# Recognizing a strand edge and a proline loop in an NLRP12-like protein

An exposed strand and the loop leading into it pose a double chemical problem. Their backbone groups need precisely placed hydrogen-bond partners to replace water, while the apolar side chains between them need cover. Here a 63-residue minibinder meets such a site on NACHT, LRR and PYD domains-containing protein 12-like. All structures and effects described are computed, and none is measured.

Target sequence: MLQMSEEPLDELNAMKYNTSYEGRRRLIPAVINCRKALFSGCNLSDQHCEIVSSALQSSNCVLRELDLSNNDLQDSGVKFISDGLKNPNCQLQILRY

Starting binder: PIRVFNEVEKDGTRYRLILDNDRLEITFLSLKPGRSTFDESPMTITRPLSDSEAIAFMRKLAQ

The two are predicted to dock like this:
């Protein structure tokens, strides 16, 4: 309901909404409801990349730009994101990591 | 950064190009109508491409 009926955010900047790493990381599932998501330097791991990849593969995801730079995503995290980018539902246009 | 480009032909065929200028890699993806997954063609490049160069290259591969 909320995802399907709500106007998506133009930008979700994790630094603007929370002051702790844990608070910022809890915003990761919200990437599905925004056009631009900024999570630079949020101590994200490959587990967060798996969540992002699942969102990218959802037909409900409107995400166009994603910044995951300055996180130690590891090779497994990069692979999760790569798989998401290759899914036909993915609408992402810009990715930093 | 990674840049992702998409085009759709009138017959519904979809093309996508994933440009990784940091790793000097591109992946060309094509999806015919009725198919559920992209056909994937990875390749390497020798220098970074601009957005306009990448779009032109994707269109050439789509022919």
């Amino acid at each position: 309901m909320l995802q399907m009926s709500e106007e998506p955010l133009d930008e979700l900047n994790a630094m603007k909404y929370n002051t702790s790493y844990e608070g910022r990381r809890r915003l990761i599932p919200a990437v599905i409801n925004c056009r631009k998501a900024l999570f630079s330097g949020c101590n994200l791991s490959d587990q967060h990349c798996e969540i992002v990849s699942s969102a990218l593969q959802s037909s409900n995801c409107v995400l166009r730009e994603l910044d995951l730079s300055n996180n130690d995503l590891q090779d497994s995290g990069v692979k999760f994101i790569s798989d998401g980018l290759k899914n036909p539902n993915c609408q992402l246009q810009i990715l930093r990591y | 950064p990674i840049r992702v480009f998409n085009e759709v032909e009138k017959d519904g065929t979809r093309y996508r190009l994933i440009l990784d200028n940091d790793r000097l890699e591109i992946t060309f993806l094509s999806l015919k109508p009725g198919r559920s997954t992209f056909d994937e063609s990875p390749m390497t490049i020798t220098r970074p491409l601009s957005d306009s160069e990448a779009i032109a290259f994707m269109r050439k591969l789509a022919q």

The target presents L85 and K86 on a helix, a loop containing P88, and a strand running from I94 to R96. The binder's first strand pairs its backbone with target Q93 and L95, while side chains from its other strands and a loop meet the helix and the proline. Each mutant is made from the template, meaning the best design so far, and all replacements are in the binder.

## The proline face and the binder's N-terminus

Set against the starting template, F38L is predicted to bind far worse. Binder F38 lies in a loop and rests against target P88, whereas the leucine mutant has no reliable docked arrangement. Aromatic faces associate well with proline rings, so a branched aliphatic group may be a poor substitute despite being hydrophobic.

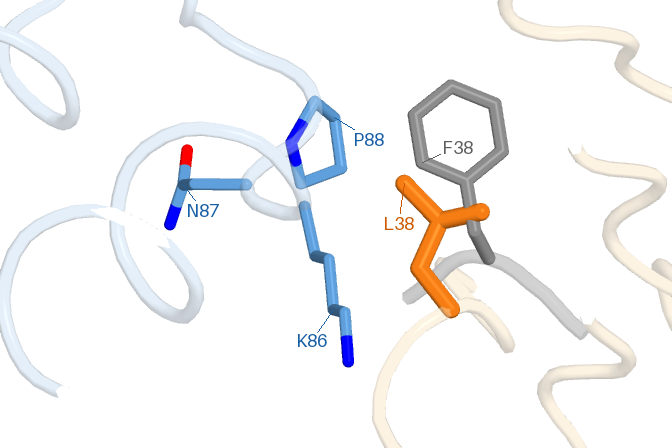
F38L overlaid on the template's pose near target K86, N87 and P88, with the old side chain gray, the new one orange and target residues blue. The close-ups each come from a single predicted structure, whose polar contacts are dashed; some don't hold up in repeat predictions, and the text doesn't count them.

The pair P1M+S36R raises predicted affinity. At the binder's N-terminus, proline only grazes target L95 and R96, while the longer methionine lies against I94 and R96. Loop position 36 stays at the fringe of target P88 as either serine or arginine. Methionine's added packing is the likelier explanation, though neither replacement is tested alone. This mutant becomes the template.

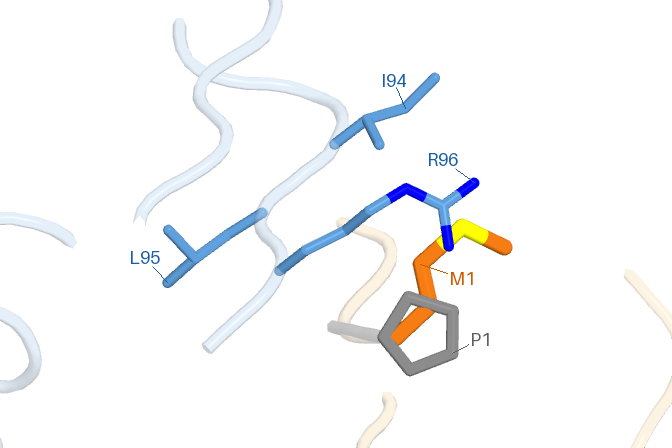
P1M beside target I94, L95 and R96.

Once F38R+E40A is introduced, the binder is expected to be much weaker. The ring over target P88 gives way to a charged chain, and E40, on the fourth strand, loses the carboxylate that pairs with target K86. The complex is no longer modelled with confidence, and either loss could be responsible.

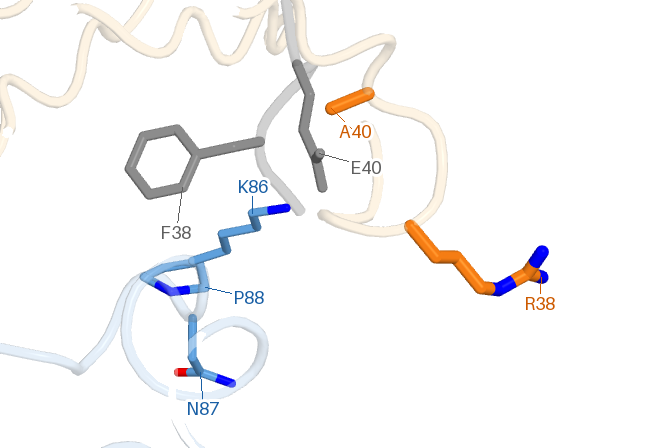
F38R+E40A on the template's pose, with target K86, N87 and P88.

## The end of the target helix and its loop

With R16K+L31R in place, the binder falls far below the template in predicted binding. R16, on the second strand, hydrogen-bonds to the backbone of target L85, N87, P88 and C90. Lysine keeps the charge but lacks the broad guanidinium that can reach several carbonyls together. On the third strand, arginine puts a charge where L31 meets P88. No dependable pose emerges, and the two effects cannot be separated.

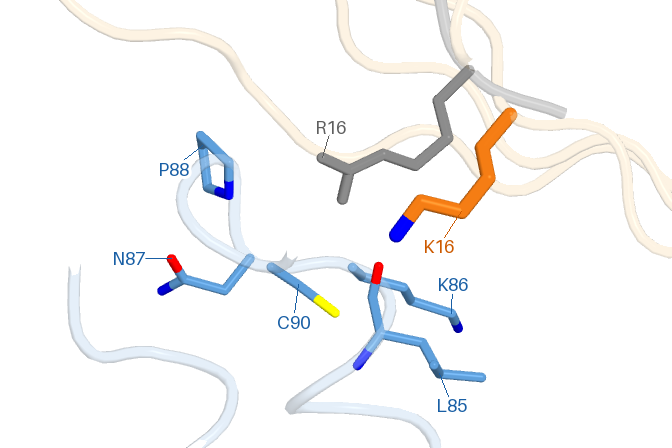
R16K on the template's pose, facing target L85, K86, N87, P88 and C90.

Compared with the template, F38L+E40Q shows greatly inferior computed binding. Glutamine retains the shape of E40 but cannot form its salt bridge with target K86. The docking becomes uncertain, but it also does so with F38L alone, so little is learned about that charge.

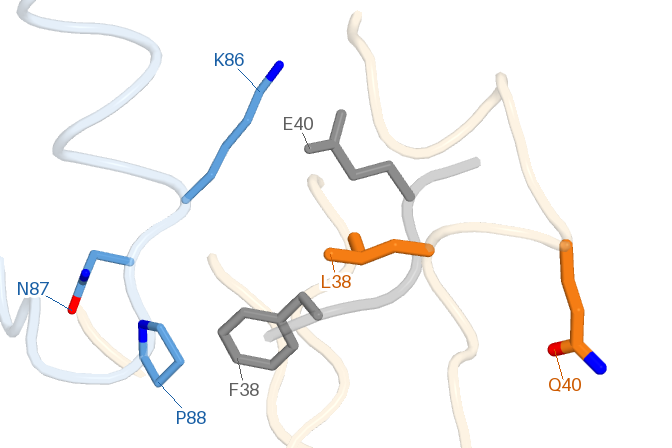
F38L+E40Q on the template's pose, near target K86, N87 and P88.

## The strand edge and the neighboring loop

The combination R3K+F38Y sharply lowers predicted affinity. In the template, R3 on the first strand lies along target I94 and hydrogen-bonds to the backbone of Q93, while F38 covers P88. Both replacements look conservative, yet the mutant finds no convincing placement. This result alone cannot say which matters.

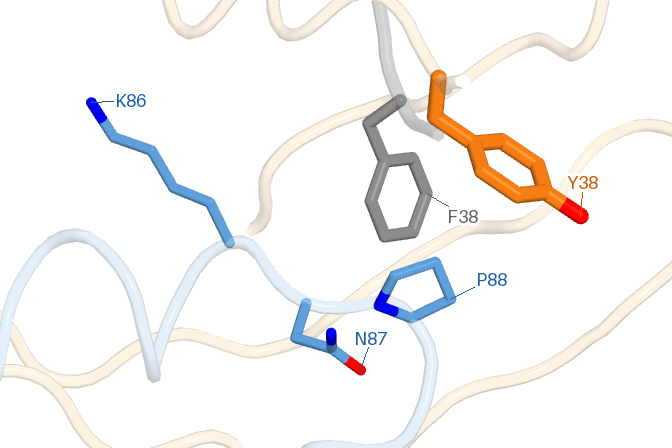
F38Y on the template's pose, beside target K86, N87 and P88.

R3K by itself makes a much weaker binder in the prediction. The binding geometry is again unresolved, so this replacement suffices for a large loss. Since the charge is preserved, arginine's reach and flat end group probably matter for contacting target Q93 and I94 together.

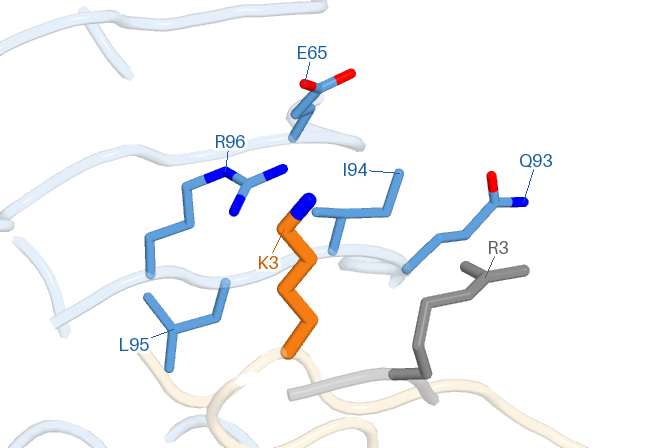
R3K on the template's pose, with target E65, Q93, I94, L95 and R96.

Carrying R14H+R16N, the binder is predicted to underperform the template by a wide margin. R14, on the second strand, both touches target P88 and hydrogen-bonds to its backbone, and R16 engages the same loop. Histidine and asparagine can donate hydrogen bonds, but may be too short to deliver them here. The mutant has no well-defined complex.

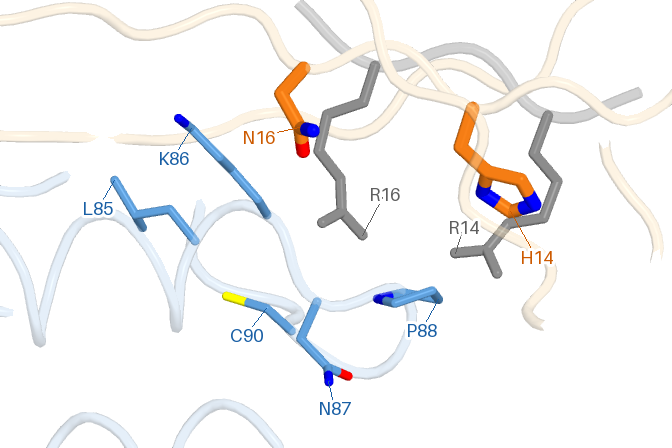
R14H+R16N on the template's pose, opposite target L85, K86, N87, P88 and C90.

The R16A+F38I mutant is computed to be far inferior to the template. Alanine removes the side-chain donors that hold the target's loop backbone, and isoleucine removes the aromatic face over P88. The modelled docking becomes unreliable, without showing how much each replacement contributes.

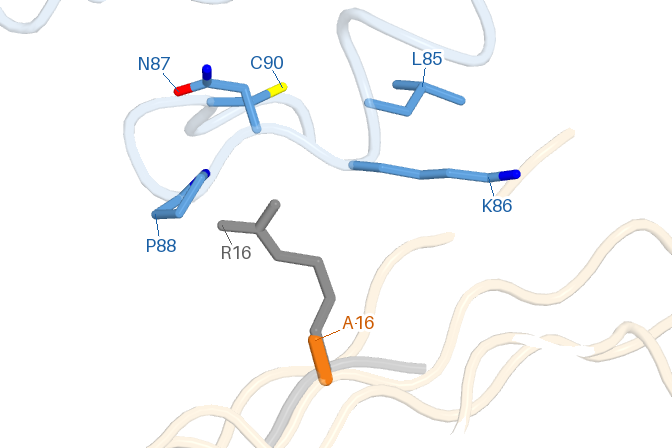
R16A on the template's pose, near target L85, K86, N87, P88 and C90.

R3I+F38W brings a steep drop in expected affinity. Isoleucine might still pack against target I94, but its side chain cannot hydrogen-bond to Q93. Tryptophan offers P88 an aromatic face, though a bulkier one. With no trustworthy pose and both positions changed, the effect of tryptophan itself remains open.

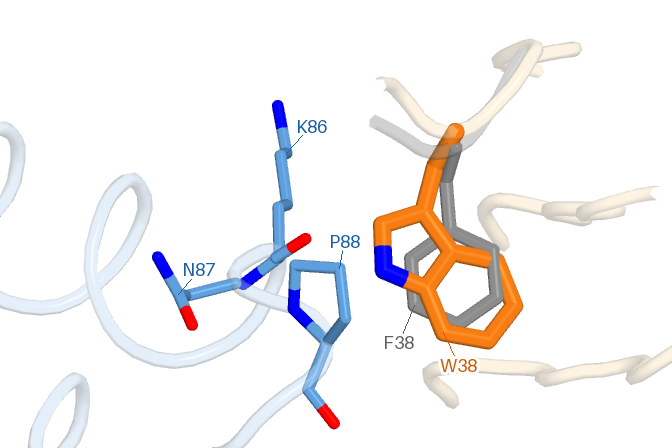
F38W on the template's pose, next to target K86, N87 and P88.

Once R14F is made, predicted binding becomes much weaker. Phenylalanine could in principle cover target P88, but it cannot supply arginine's hydrogen bond to that residue's backbone, and the binder's placement is left in doubt. Together with the histidine-containing mutant, this suggests that position 14 needs a donor with long reach.

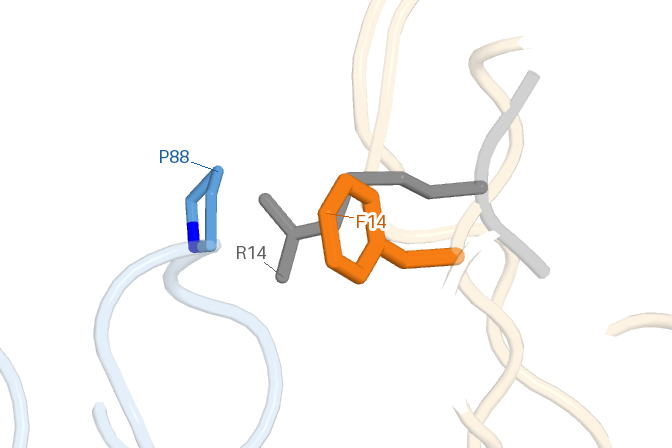
R14F on the template's pose, beside target P88.

With M1I+I2W, the binder trails the template badly in computed binding. M1 covers target I94 and R96, while I2 pairs its backbone with L95 and packs against L95 and Y97. Branched isoleucine may lack methionine's reach, and tryptophan may crowd the paired strands. Neither idea can be confirmed from a complex this uncertain.

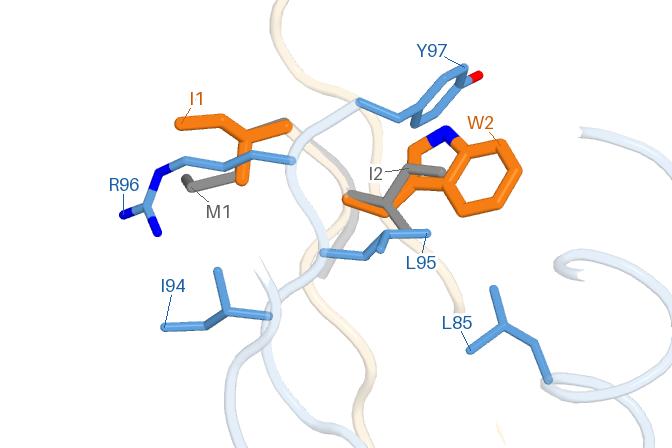
M1I+I2W with target L85, I94, L95, R96 and Y97.

## Around the proline and beyond the contact surface

Measured against the template only by prediction, F38D binds far less well. A short carboxylate replaces the ring on target P88, and no credible pose remains. Aspartate offers little apolar surface and is costly to strip of water, which plausibly makes it a poor partner for proline.

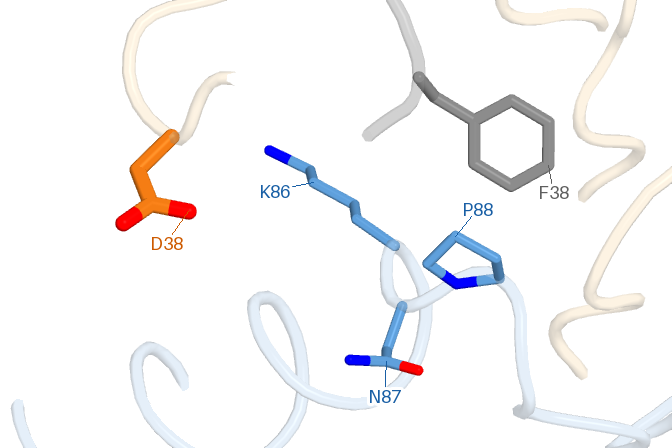
F38D on the template's pose, near target K86, N87 and P88.

F38Y on its own greatly lowers predicted affinity. Tyrosine retains the ring that meets target P88, yet the mutant cannot be docked with assurance. The template's contacts do not explain why a hydroxyl costs so much. Taken with leucine and aspartate, the result suggests that this position selects for both phenylalanine's shape and its wholly apolar character.

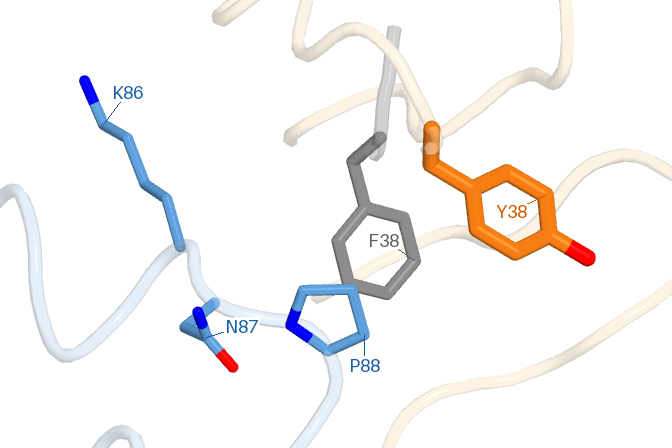
F38Y on the template's pose, with target K86, N87 and P88.

Once K10P+I55V is introduced, the binder is predicted to bind more tightly. Position 10 lies in the loop between the first two strands and position 55 in the binder's helix. Neither makes steady contact with the target before or after, so contacts do not explain the gain. Proline might stiffen the loop, or valine might adjust the fold's packing. Both are carried into the new template.

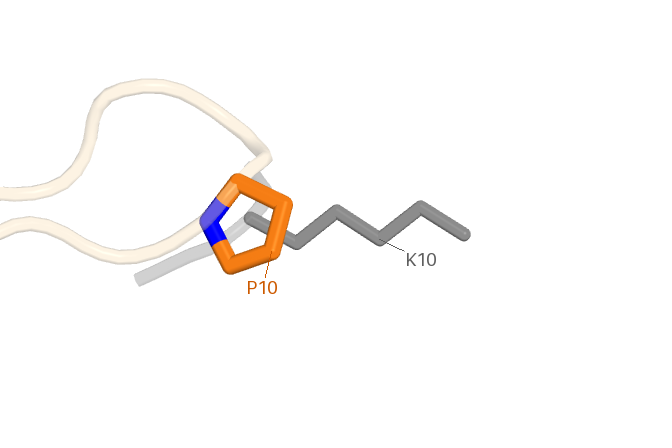
K10P in the binder, with no target residue close enough to be drawn.

With L31M in place, the binder outperforms the template in predicted binding. Methionine packs against target P88 as leucine does, and binder I2 regains a contact with target L85 seen in the starting design. A flexible, unbranched, uncharged side chain may fit the proline more comfortably and let the sheet settle. The replacement is kept.

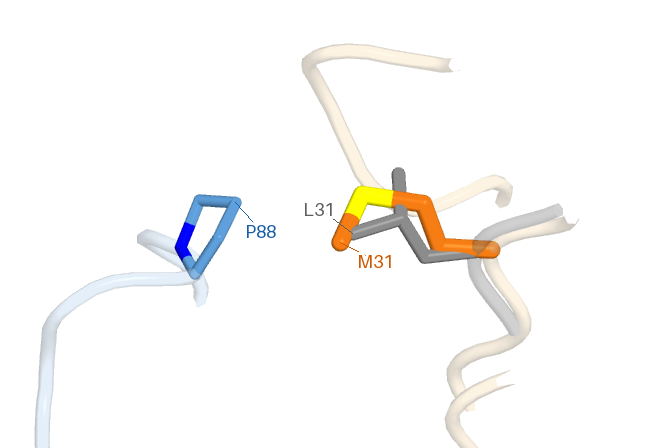
L31M beside target P88.

## The assembled interface

The best design combines P1M, K10P, L31M, S36R and I55V. Its interface is modelled with confidence, and its predicted binding is far better than that of the starting binder.

Final binder: MIRVFNEVEPDGTRYRLILDNDRLEITFLSMKPGRRTFDESPMTITRPLSDSEAVAFMRKLAQ

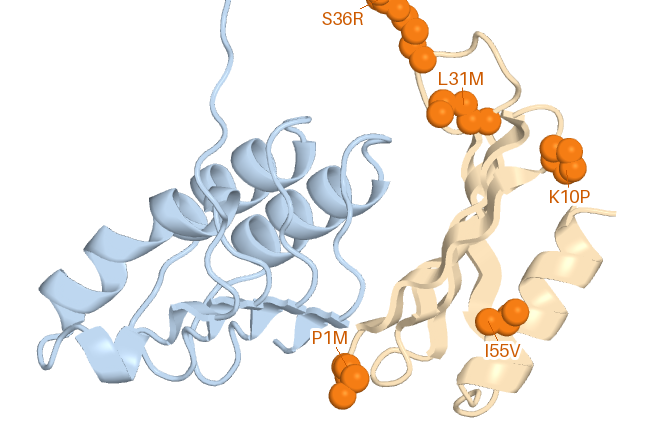
The final complex, with the target pale blue, the binder pale orange and side chains that differ from the start as orange spheres.

Along the target's strand, the predictions favor backbone pairing through binder I2 and V4, with arginine at position 3 reaching target Q93 and I94. Methionine at position 1 appears useful for covering I94 and R96. Around target P88, they favor phenylalanine at 38, methionine at 31 and arginine at 14. Binder R16 supplies donors to the loop backbone and E40 pairs with target K86, although both are changed only alongside other positions. Binder I18, L29 and D20, never varied, meet target L85, K86 and Y97 respectively.

The predictions argue against leucine, aspartate or tyrosine at 38, lysine at 3 and phenylalanine at 14, and less directly against shortening R16 or enlarging I2. Preserving charge or aromaticity is not enough: they favor long arginine donors for the target's backbone and closely fitted apolar cover for its proline.